A Minibinder for the Halorhodospira Host Attachment Protein

The surface that this binder covered on the Halorhodospira host attachment protein comprised an exposed beta strand, the long loop following it and one face of a neighbouring helix. Aromatic and aliphatic side chains lay there among charged ones. The binder, a helical protein of 93 residues, made contact mainly through its third and fourth helices. All structures and all effects on binding described here came from computation, not from experiment.

Target sequence: MSKVWVVAADAARARVFSTEHRSGQSLQEVETWVNPELRIPAHELVTDRPGRIAESAGGGRHAMDPPTDVKEVESDRFARELVRWLEQAHQQRRFEHLVVAAAPHFLGQFRHHLGTGLKAAISHEVDKDVCHLERPEQVRKHLPDFLY

Starting binder sequence: SVKEKIRLLKIAYKKAEISDDLDLVLDLAEDIAEKLEEEGIADEFQIMRINNAKKVYKNRDRYTEKGKRYYLKILGKNLLKVAIEELEKEENQ

Backbone model:
Amino acid sequence: MSKVWVVAADAARARVFSTEHRSGQSLQEVETWVNPELRIPAHELVTDRPGRIAESAGGGRHAMDPPTDVKEVESDRFARELVRWLEQAHQQRRFEHLVVAAAPHFLGQFRHHLGTGLKAAISHEVDKDVCHLERPEQVRKHLPDFLY
Amino acid sequence: SVKEKIRLLKIAYKKAEISDDLDLVLDLAEDIAEKLEEEGIADEFQIMRINNAKKVYKNRDRYTEKGKRYYLKILGKNLLKVAIEELEKEENQ
Repeated sequence: MSKVWVVAADAARARVFSTEHRSGQSLQEVETWVNPELRIPAHELVTDRPGRIAESAGGGRHAMDPPTDVKEVESDRFARELVRWLEQAHQQRRFEHLVVAAAPHFLGQFRHHLGTGLKAAISHEVDKDVCHLERPEQVRKHLPDFLY
Repeated sequence: SVKEKIRLLKIAYKKAEISDDLDLVLDLAEDIAEKLEEEGIADEFQIMRINNAKKVYKNRDRYTEKGKRYYLKILGKNLLKVAIEELEKEENQ
């Protein structure tokens, strides 16, 4: 049996799901890696309760939000740190196969930092923003029928 | 002892999953994380987990109140995983 990690990521965090099944059954969220420099995106707050959302969109647009160029630099730094963290996890054999799911821009930043070792472990790159989906079974629906 | 603190933290982690008592879990996890760092954890993966958690905690006042609760829950769970894994290493030696 092979350990598969699925990483659903955006600029604010990377959610890690694990399964021992090629089919992606029994997918369980096991860890979240956080970008400490960025706030939770507004859509994340909505996924908590459909009928009661935080007023964060207004509050999150105040002067405390960093300028766009700073957000880009911090997003790229997070992508690099995420790659390094996954490299260490792979060296420790915490997974044999990796699926990465992220929106196009962040996925591009992630790819820019990949080394050959981790790149060889990636079976699929899923060009979808699924990091906000609350449950593993929702994330699973956007993944290939076989994770490797 | 560190080993006994890690076992208590493992118990607290399971309680937090049931009762949502993250304040106790966070306090114990920070104490254990500090002790594990002082004892020279050589495992880079674990050091990266601890450092990420410390940065999240350091920046906590930059978050909304809902964001603070969300990130502190993640920080507590991550530090508990470090403590549990270190305990499991000691049991296997």

Each mutant was built on the best binder so far, the current lead, and compared with it. The starting binder was the first lead.

1. The mutation p.Met48Leu replaced a third-helix methionine that lay against the target's Trp33, Arg84, Trp85 and Gln88. The mutant was predicted to bind far worse. Leucine reached only Arg84 and Trp85, and the binder shifted, its Ile74 losing contact with target Val34. In this setting, the shorter, branched side chain probably spanned the patch less well.

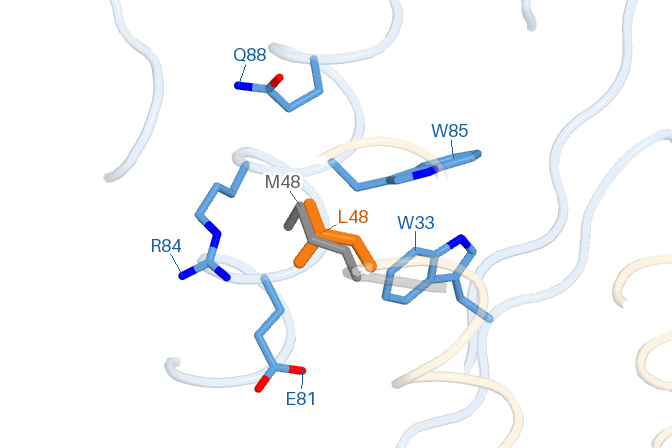
Binder p.Met48Leu beside target Trp33, Arg84, Trp85 and Gln88, with the old side chain gray, the new one orange and target residues blue. Only one of the repeated predictions is pictured each time, with dashes for its possible hydrogen bonds; the discussion ignores those that don't recur across predictions.

2. Three mutations came together in p.Phe45Gln/p.Val56Thr/p.Tyr70Arg. Phe45 had packed against the target's Trp85, Gln88, Ala89, Gln92 and Arg94, Val56 against its Val34, and Tyr70 against its Arg13, with a hydrogen bond as well. Predicted affinity fell sharply, and the binder could not be placed reliably. All three sites had become more polar, but their effects could not be separated.

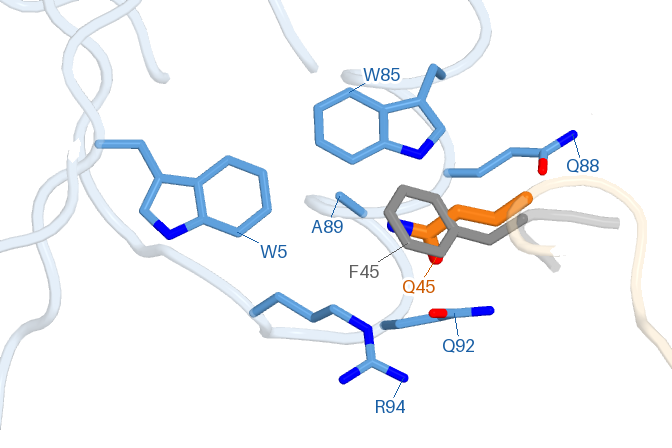
Binder p.Phe45Gln near target Trp85, Gln88, Ala89, Gln92 and Arg94.

3. Next, p.Phe45Gln was made alone, removing the third-helix ring that rested on target Trp85 and its neighbours. This mutant underperformed badly in silico, again with no dependable binding mode. One mutation thus sufficed for a loss like that of the preceding triple. A polar amide was presumably a poor substitute for a flat, nonpolar ring against tryptophan and alanine.

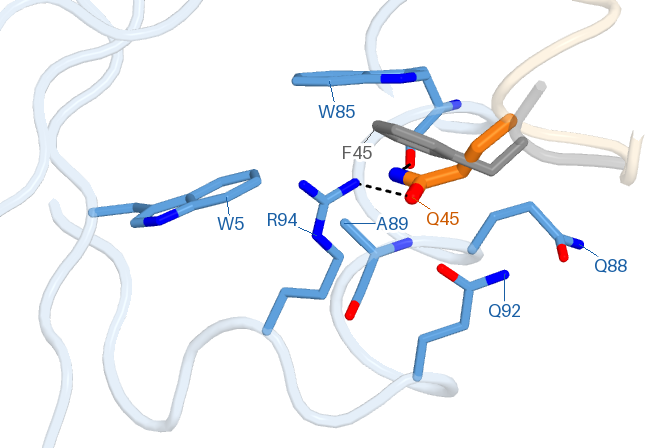
Binder p.Phe45Gln with target Trp85, Gln88, Ala89, Gln92 and Arg94 around it.

4. In p.Arg49Leu, the residue replaced was a third-helix arginine that formed a salt bridge with target Glu31 but also lay near the like-charged target Arg94. Binding was predicted to be far worse, and the arrangement of the complex became uncertain. Leucine could not pair with Glu31, which suggested that the salt bridge was worth more than any relief from repulsion.

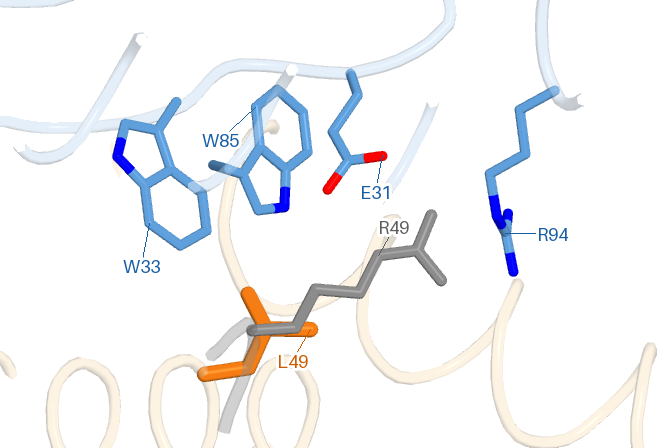
Binder p.Arg49Leu, laid onto the earlier pose, near target Glu31, Trp33 and Arg94.

5. The mutant p.Glu44Leu/p.Gln46Asp/p.Lys55Arg altered three third-helix residues. Glu44 had leaned on target Gln88, Gln46 had grazed target Arg94, and Lys55 had lain against target Pro36. A large fall in predicted affinity followed. Leu44 and Arg55 kept the old packing, Arg55 added a salt bridge to target Glu81, and Asp46 made no lasting contact. The binder also moved, losing the packing of Tyr70 on target Arg13 and Ile74 on target Val34, so an added ion pair did not guarantee a better interface.

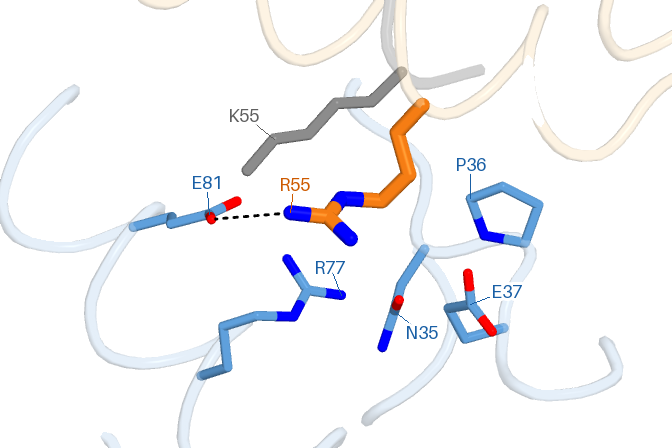
Binder p.Lys55Arg near target Pro36, Arg77 and Glu81.

6. With p.Phe45Met/p.Arg49His/p.Tyr71Phe, the changes fell on the ring beside target Trp85, the partner of target Glu31, and a fourth-helix tyrosine nestled against target Val34 and Ile40. The mutant was predicted to bind much worse and had no well-defined placement. Histidine, short and mostly neutral, was unlikely to preserve the salt bridge, although any of the three mutations could have contributed.

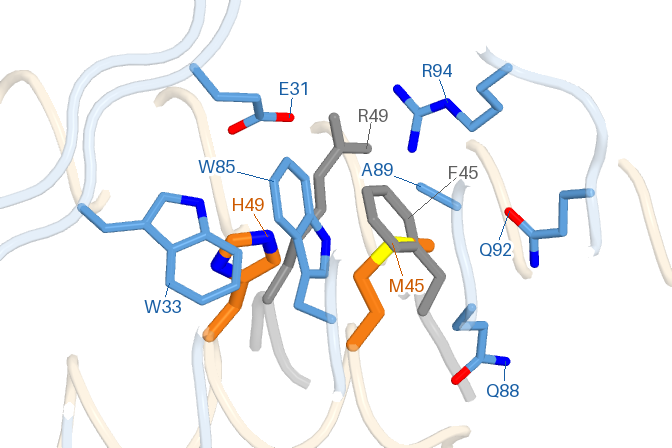
Binder p.Phe45Met/p.Arg49His near target Glu31, Trp33, Trp85 and Gln88.

7. The mutation p.Phe45Trp enlarged the aromatic side chain that sat among target Trp85, Gln88, Ala89, Gln92 and Arg94. Predicted affinity dropped steeply, leaving no trustworthy model of the complex. Since glutamine had also fared poorly alone, the site appeared to select for shape as well as nonpolar character, and the indole may have been too bulky.

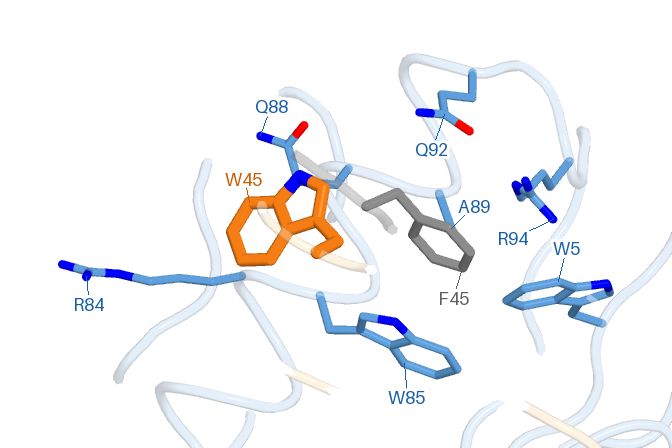
Binder p.Phe45Trp, laid onto the earlier pose, near target Trp85, Gln88, Ala89 and Arg94.

8. The combination p.Met48Leu/p.Arg62Lys/p.Gly76Val revisited the methionine on target Trp33, Arg84, Trp85 and Gln88. Arg62, at the end of the third helix, had only brushed target Glu37 and Arg39, and Gly76 in the fourth had no stable target contact. The mutant outperformed the starting binder in silico and became the current lead, with all three mutations carried forward. In a shifted pose, Leu48 packed only on Trp85, Lys62 formed a salt bridge with Glu37, and binder Tyr63 met target Pro36. Val76 remained clear of the target. Because p.Met48Leu alone had been harmful, one or both companions probably compensated, perhaps through the new ion pair or altered packing within the binder.

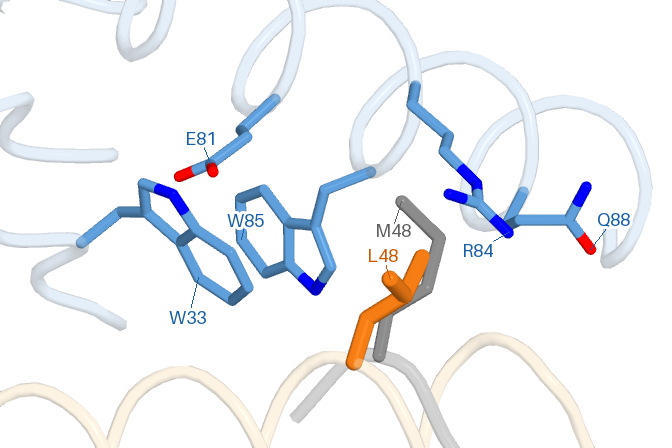
Binder p.Met48Leu near target Trp33, Glu81, Arg84, Trp85 and Gln88.

9. In p.Asp23Gln/p.Lys62His/p.Ile74Gln, second-helix Asp23 had no steady partner on the target, Lys62 paired with target Glu37, and fourth-helix Ile74 covered target Thr32 and Val34. The mutant fell far below the current lead in silico, with no convincing docked position. Weakening an ion pair and putting an amide against a nonpolar patch were both plausible causes.

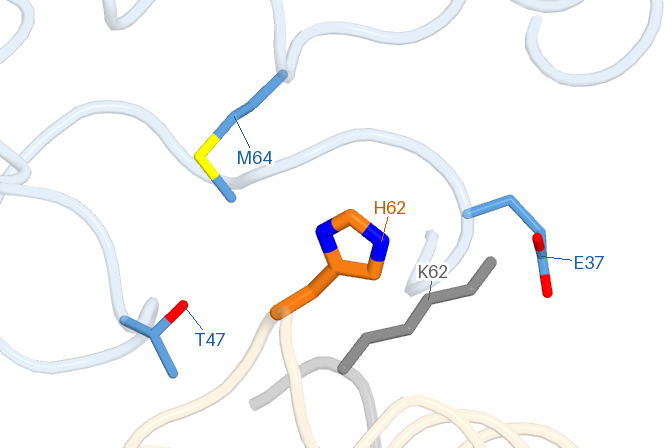
Binder p.Lys62His near target Glu37, Thr47 and Met64.

10. The mutations p.Glu44Ser/p.Arg49Phe/p.Glu85Trp removed three charges. In the current lead, Glu44 hydrogen-bonded to target Gln88, Arg49 paired with target Glu31 and lay on target Trp33, and fourth-helix Glu85 paired with target Arg94. Predicted affinity fell a long way, and no reliable pose emerged. Neither aromatic replacement could form a salt bridge. The result agreed with a need for charge at position 49 without isolating it.

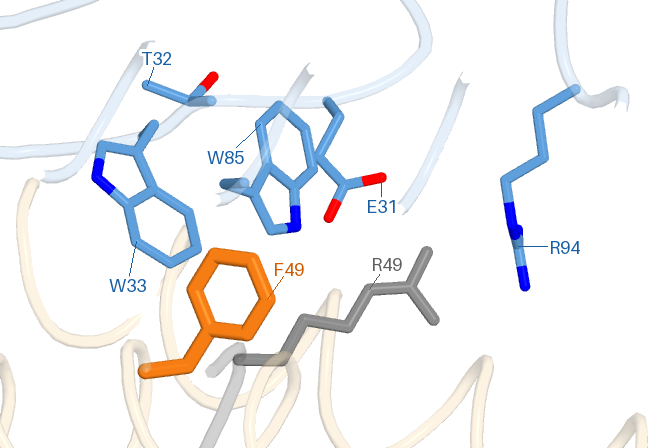
Binder p.Arg49Phe, laid onto the earlier pose, near target Glu31, Trp33 and Arg94.

11. A charge reversal, p.Glu86Lys, was made at a fourth-helix position with no persistent target contact. The mutant was predicted to bind far worse. Lys86 did not engage the target either, while binder Lys62 and Thr64 gained hydrogen bonds to the target backbone at Glu44, Leu45 and Thr47. These contacts did not explain the loss.

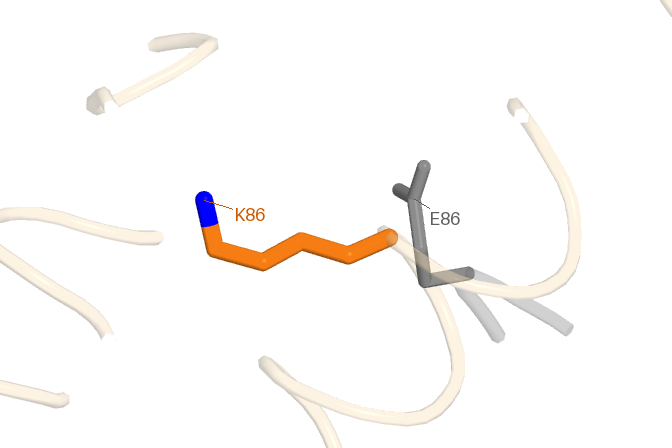
Binder p.Glu86Lys, with no target residue near enough to be drawn.

12. The mutant p.Glu44Trp/p.Phe45His/p.Lys62Asn changed the residues that touched target Gln88, the patch around target Trp85, and target Glu37, respectively. It underperformed by a wide margin in silico, and its position on the target was unresolved. Histidine kept a ring at position 45 but a smaller, more polar one. Added bulk at 44 or the lost charge at 62 could equally have mattered.

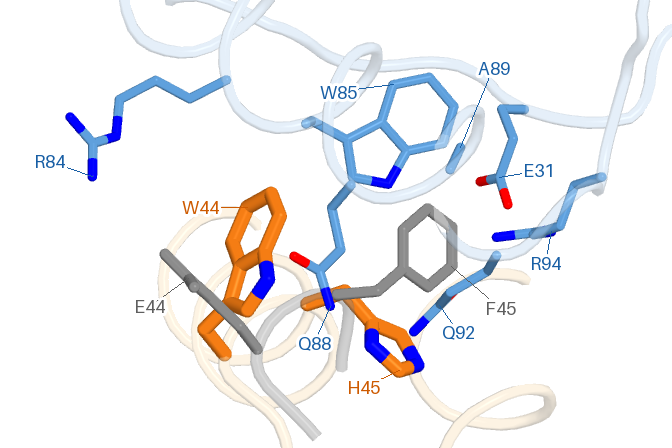
Binder p.Glu44Trp/p.Phe45His near target Arg84, Trp85, Gln88 and Gln92.

13. In the loop before the third helix, p.Asp43Ser replaced an aspartate that hydrogen-bonded to target Gln92. Predicted affinity declined greatly. Serine kept that bond, but the binder shifted and its Tyr63 came away from target Pro36. The local contacts offered no clear reason for so large an effect.

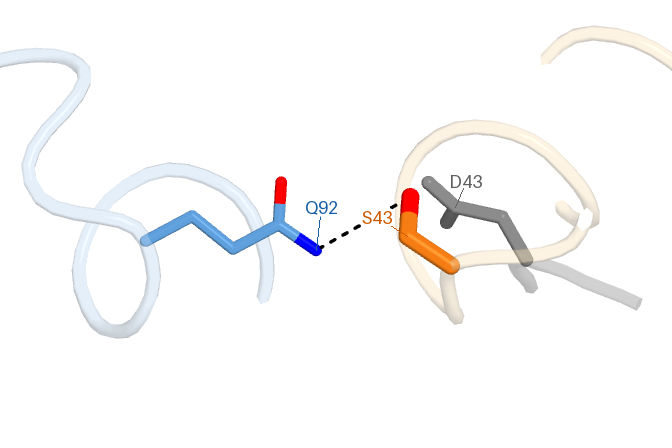
Binder p.Asp43Ser beside target Gln92.

14. Of the residues changed in p.Asn52Ile/p.Thr64Phe/p.Lys68Asp, only third-helix Asn52 had steadily touched the target, packing on Trp33 and hydrogen-bonding to the backbone of Val34. Thr64 lay in a loop and Lys68 in the fourth helix. The mutant was predicted to bind much worse, and no credible complex was obtained. Isoleucine's side chain could not bond to the exposed strand, a possible cause that the other two mutations left unproven.

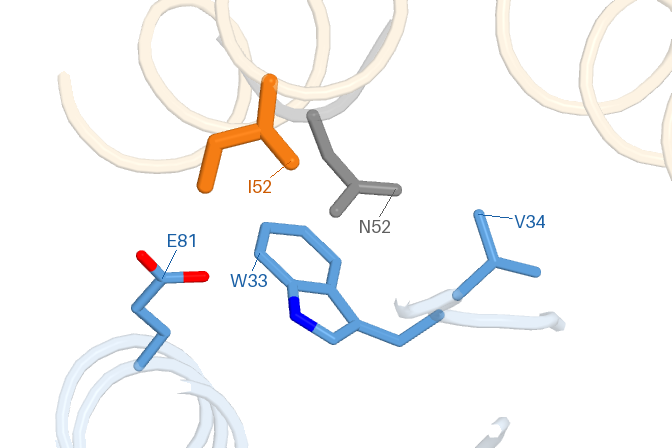
Binder p.Asn52Ile, laid onto the earlier pose, near target Trp33, Val34 and Glu81.

15. Next came p.Arg49Lys/p.Tyr63Leu/p.Lys81Arg. Arg49 had engaged target Glu31 and Trp33, loop residue Tyr63 had rested on target Pro36, and fourth-helix Lys81 had touched Glu31 while hydrogen-bonding to the backbone of target Val30. The fall in predicted affinity was large. Lys49 kept the salt bridge and packing, but in the shifted complex Leu63 merely skimmed target Leu45, Val46 and Thr47, and Arg81 only grazed Val30 and Glu31. Preserving the charges was not enough, perhaps because the contacts at 63 and 81 had weakened.

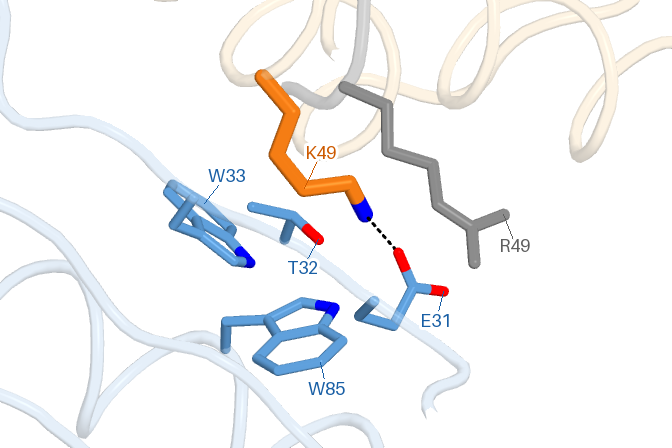
Binder p.Arg49Lys near target Glu31 and Trp33, with the old binder laid onto the new pose.

16. The mutation p.Val56Ala trimmed a third-helix side chain that, in the current lead, only lightly touched target Val34 and Pro36. The mutant was predicted to bind better and became the current lead. Ala56 barely reached Pro36, but the binder resettled: Leu48 gained packing on target Trp33 and Glu81, and Phe45 on target Arg84, while contacts with target Gln92 and Ala89 were among those lost. The smaller, helix-favoring alanine probably helped indirectly, by letting its neighbours seat differently.

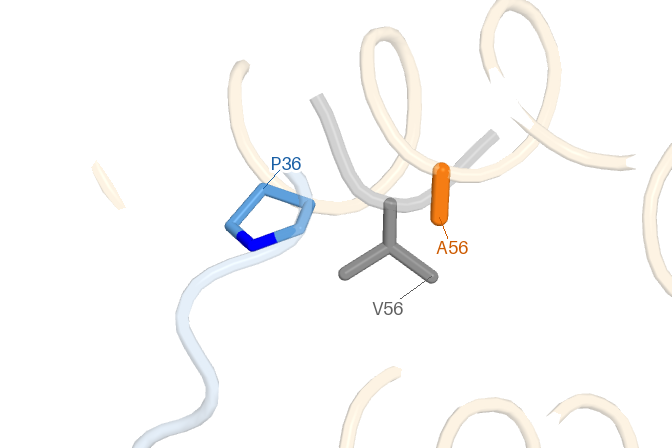
Binder p.Val56Ala beside target Pro36, with the old binder laid onto the new pose.

17. The mutation p.Lys62Glu reversed the charge of a lysine that now made only glancing contact with target Arg39, Ala63 and Met64. Predicted affinity fell. Glu62 formed a salt bridge with Arg39, and binder Asn52 gained hydrogen bonds, but those from binder Asn59 to target Glu37 and from binder Tyr63 to the backbone of target Pro36 disappeared. A negative charge near Glu37 may have unsettled the hold on this loop.

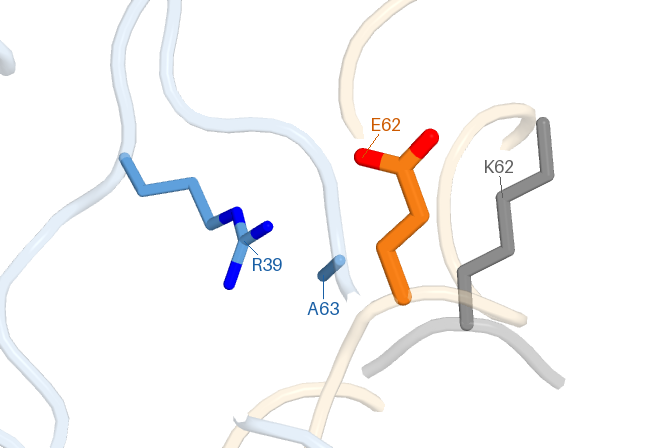
Binder p.Lys62Glu near target Arg39 and Ala63, with the old binder laid onto the new pose.

The best design overall was mutant 16, which carried p.Met48Leu/p.Val56Ala/p.Arg62Lys/p.Gly76Val. It was predicted to bind far better than the starting binder, with a confidently modelled interface.

Final binder sequence: SVKEKIRLLKIAYKKAEISDDLDLVLDLAEDIAEKLEEEGIADEFQILRINNAKKAYKNRDKYTEKGKRYYLKILVKNLLKVAIEELEKEENQ

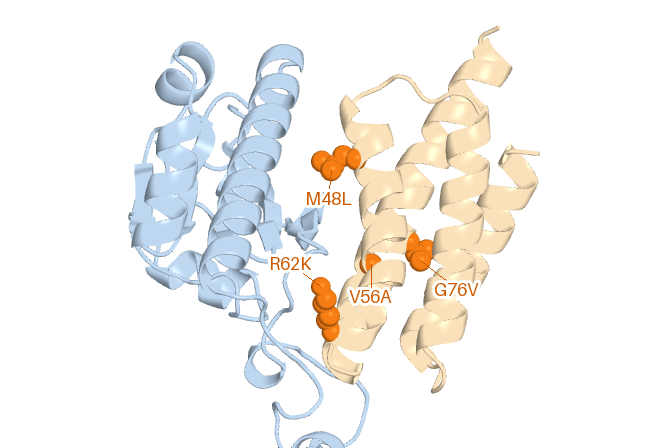
The final complex, with the target pale blue, the binder pale orange and side chains that differ from the start as orange spheres.

On the target's helix, the predictions favored phenylalanine at binder position 45, against Arg84, Trp85 and Gln88, over either an amide or a larger ring. Along the target's strand, they favored a long, positive side chain at binder position 49, pairing with Glu31 and lying on Trp33. Leucine at 48 also packed on Trp33, but was favored only in company with the changes at 62 and 76. Near the target's loop, a small residue was preferred at binder position 56, and lysine over glutamate at 62.

The remaining contacts were supported by the final model rather than by single mutations. The binder's Tyr70, Tyr71, Ile74 and Leu75 supplied aromatic and aliphatic cover for target Thr32, Val34, Ile40 and Leu45. Its Asn59, Tyr63, Tyr71 and Asn78 hydrogen-bonded to the target's backbone, and its Asp20, Glu44 and Lys81 paired with target Arg49, Arg84 and Glu31, respectively.

The predictions argued against making the nonpolar contacts polar, removing the partner of target Glu31, or gaining a salt bridge at the expense of neighbouring contacts. They also favored keeping binder Asp43 and Glu86, for reasons the contacts did not reveal.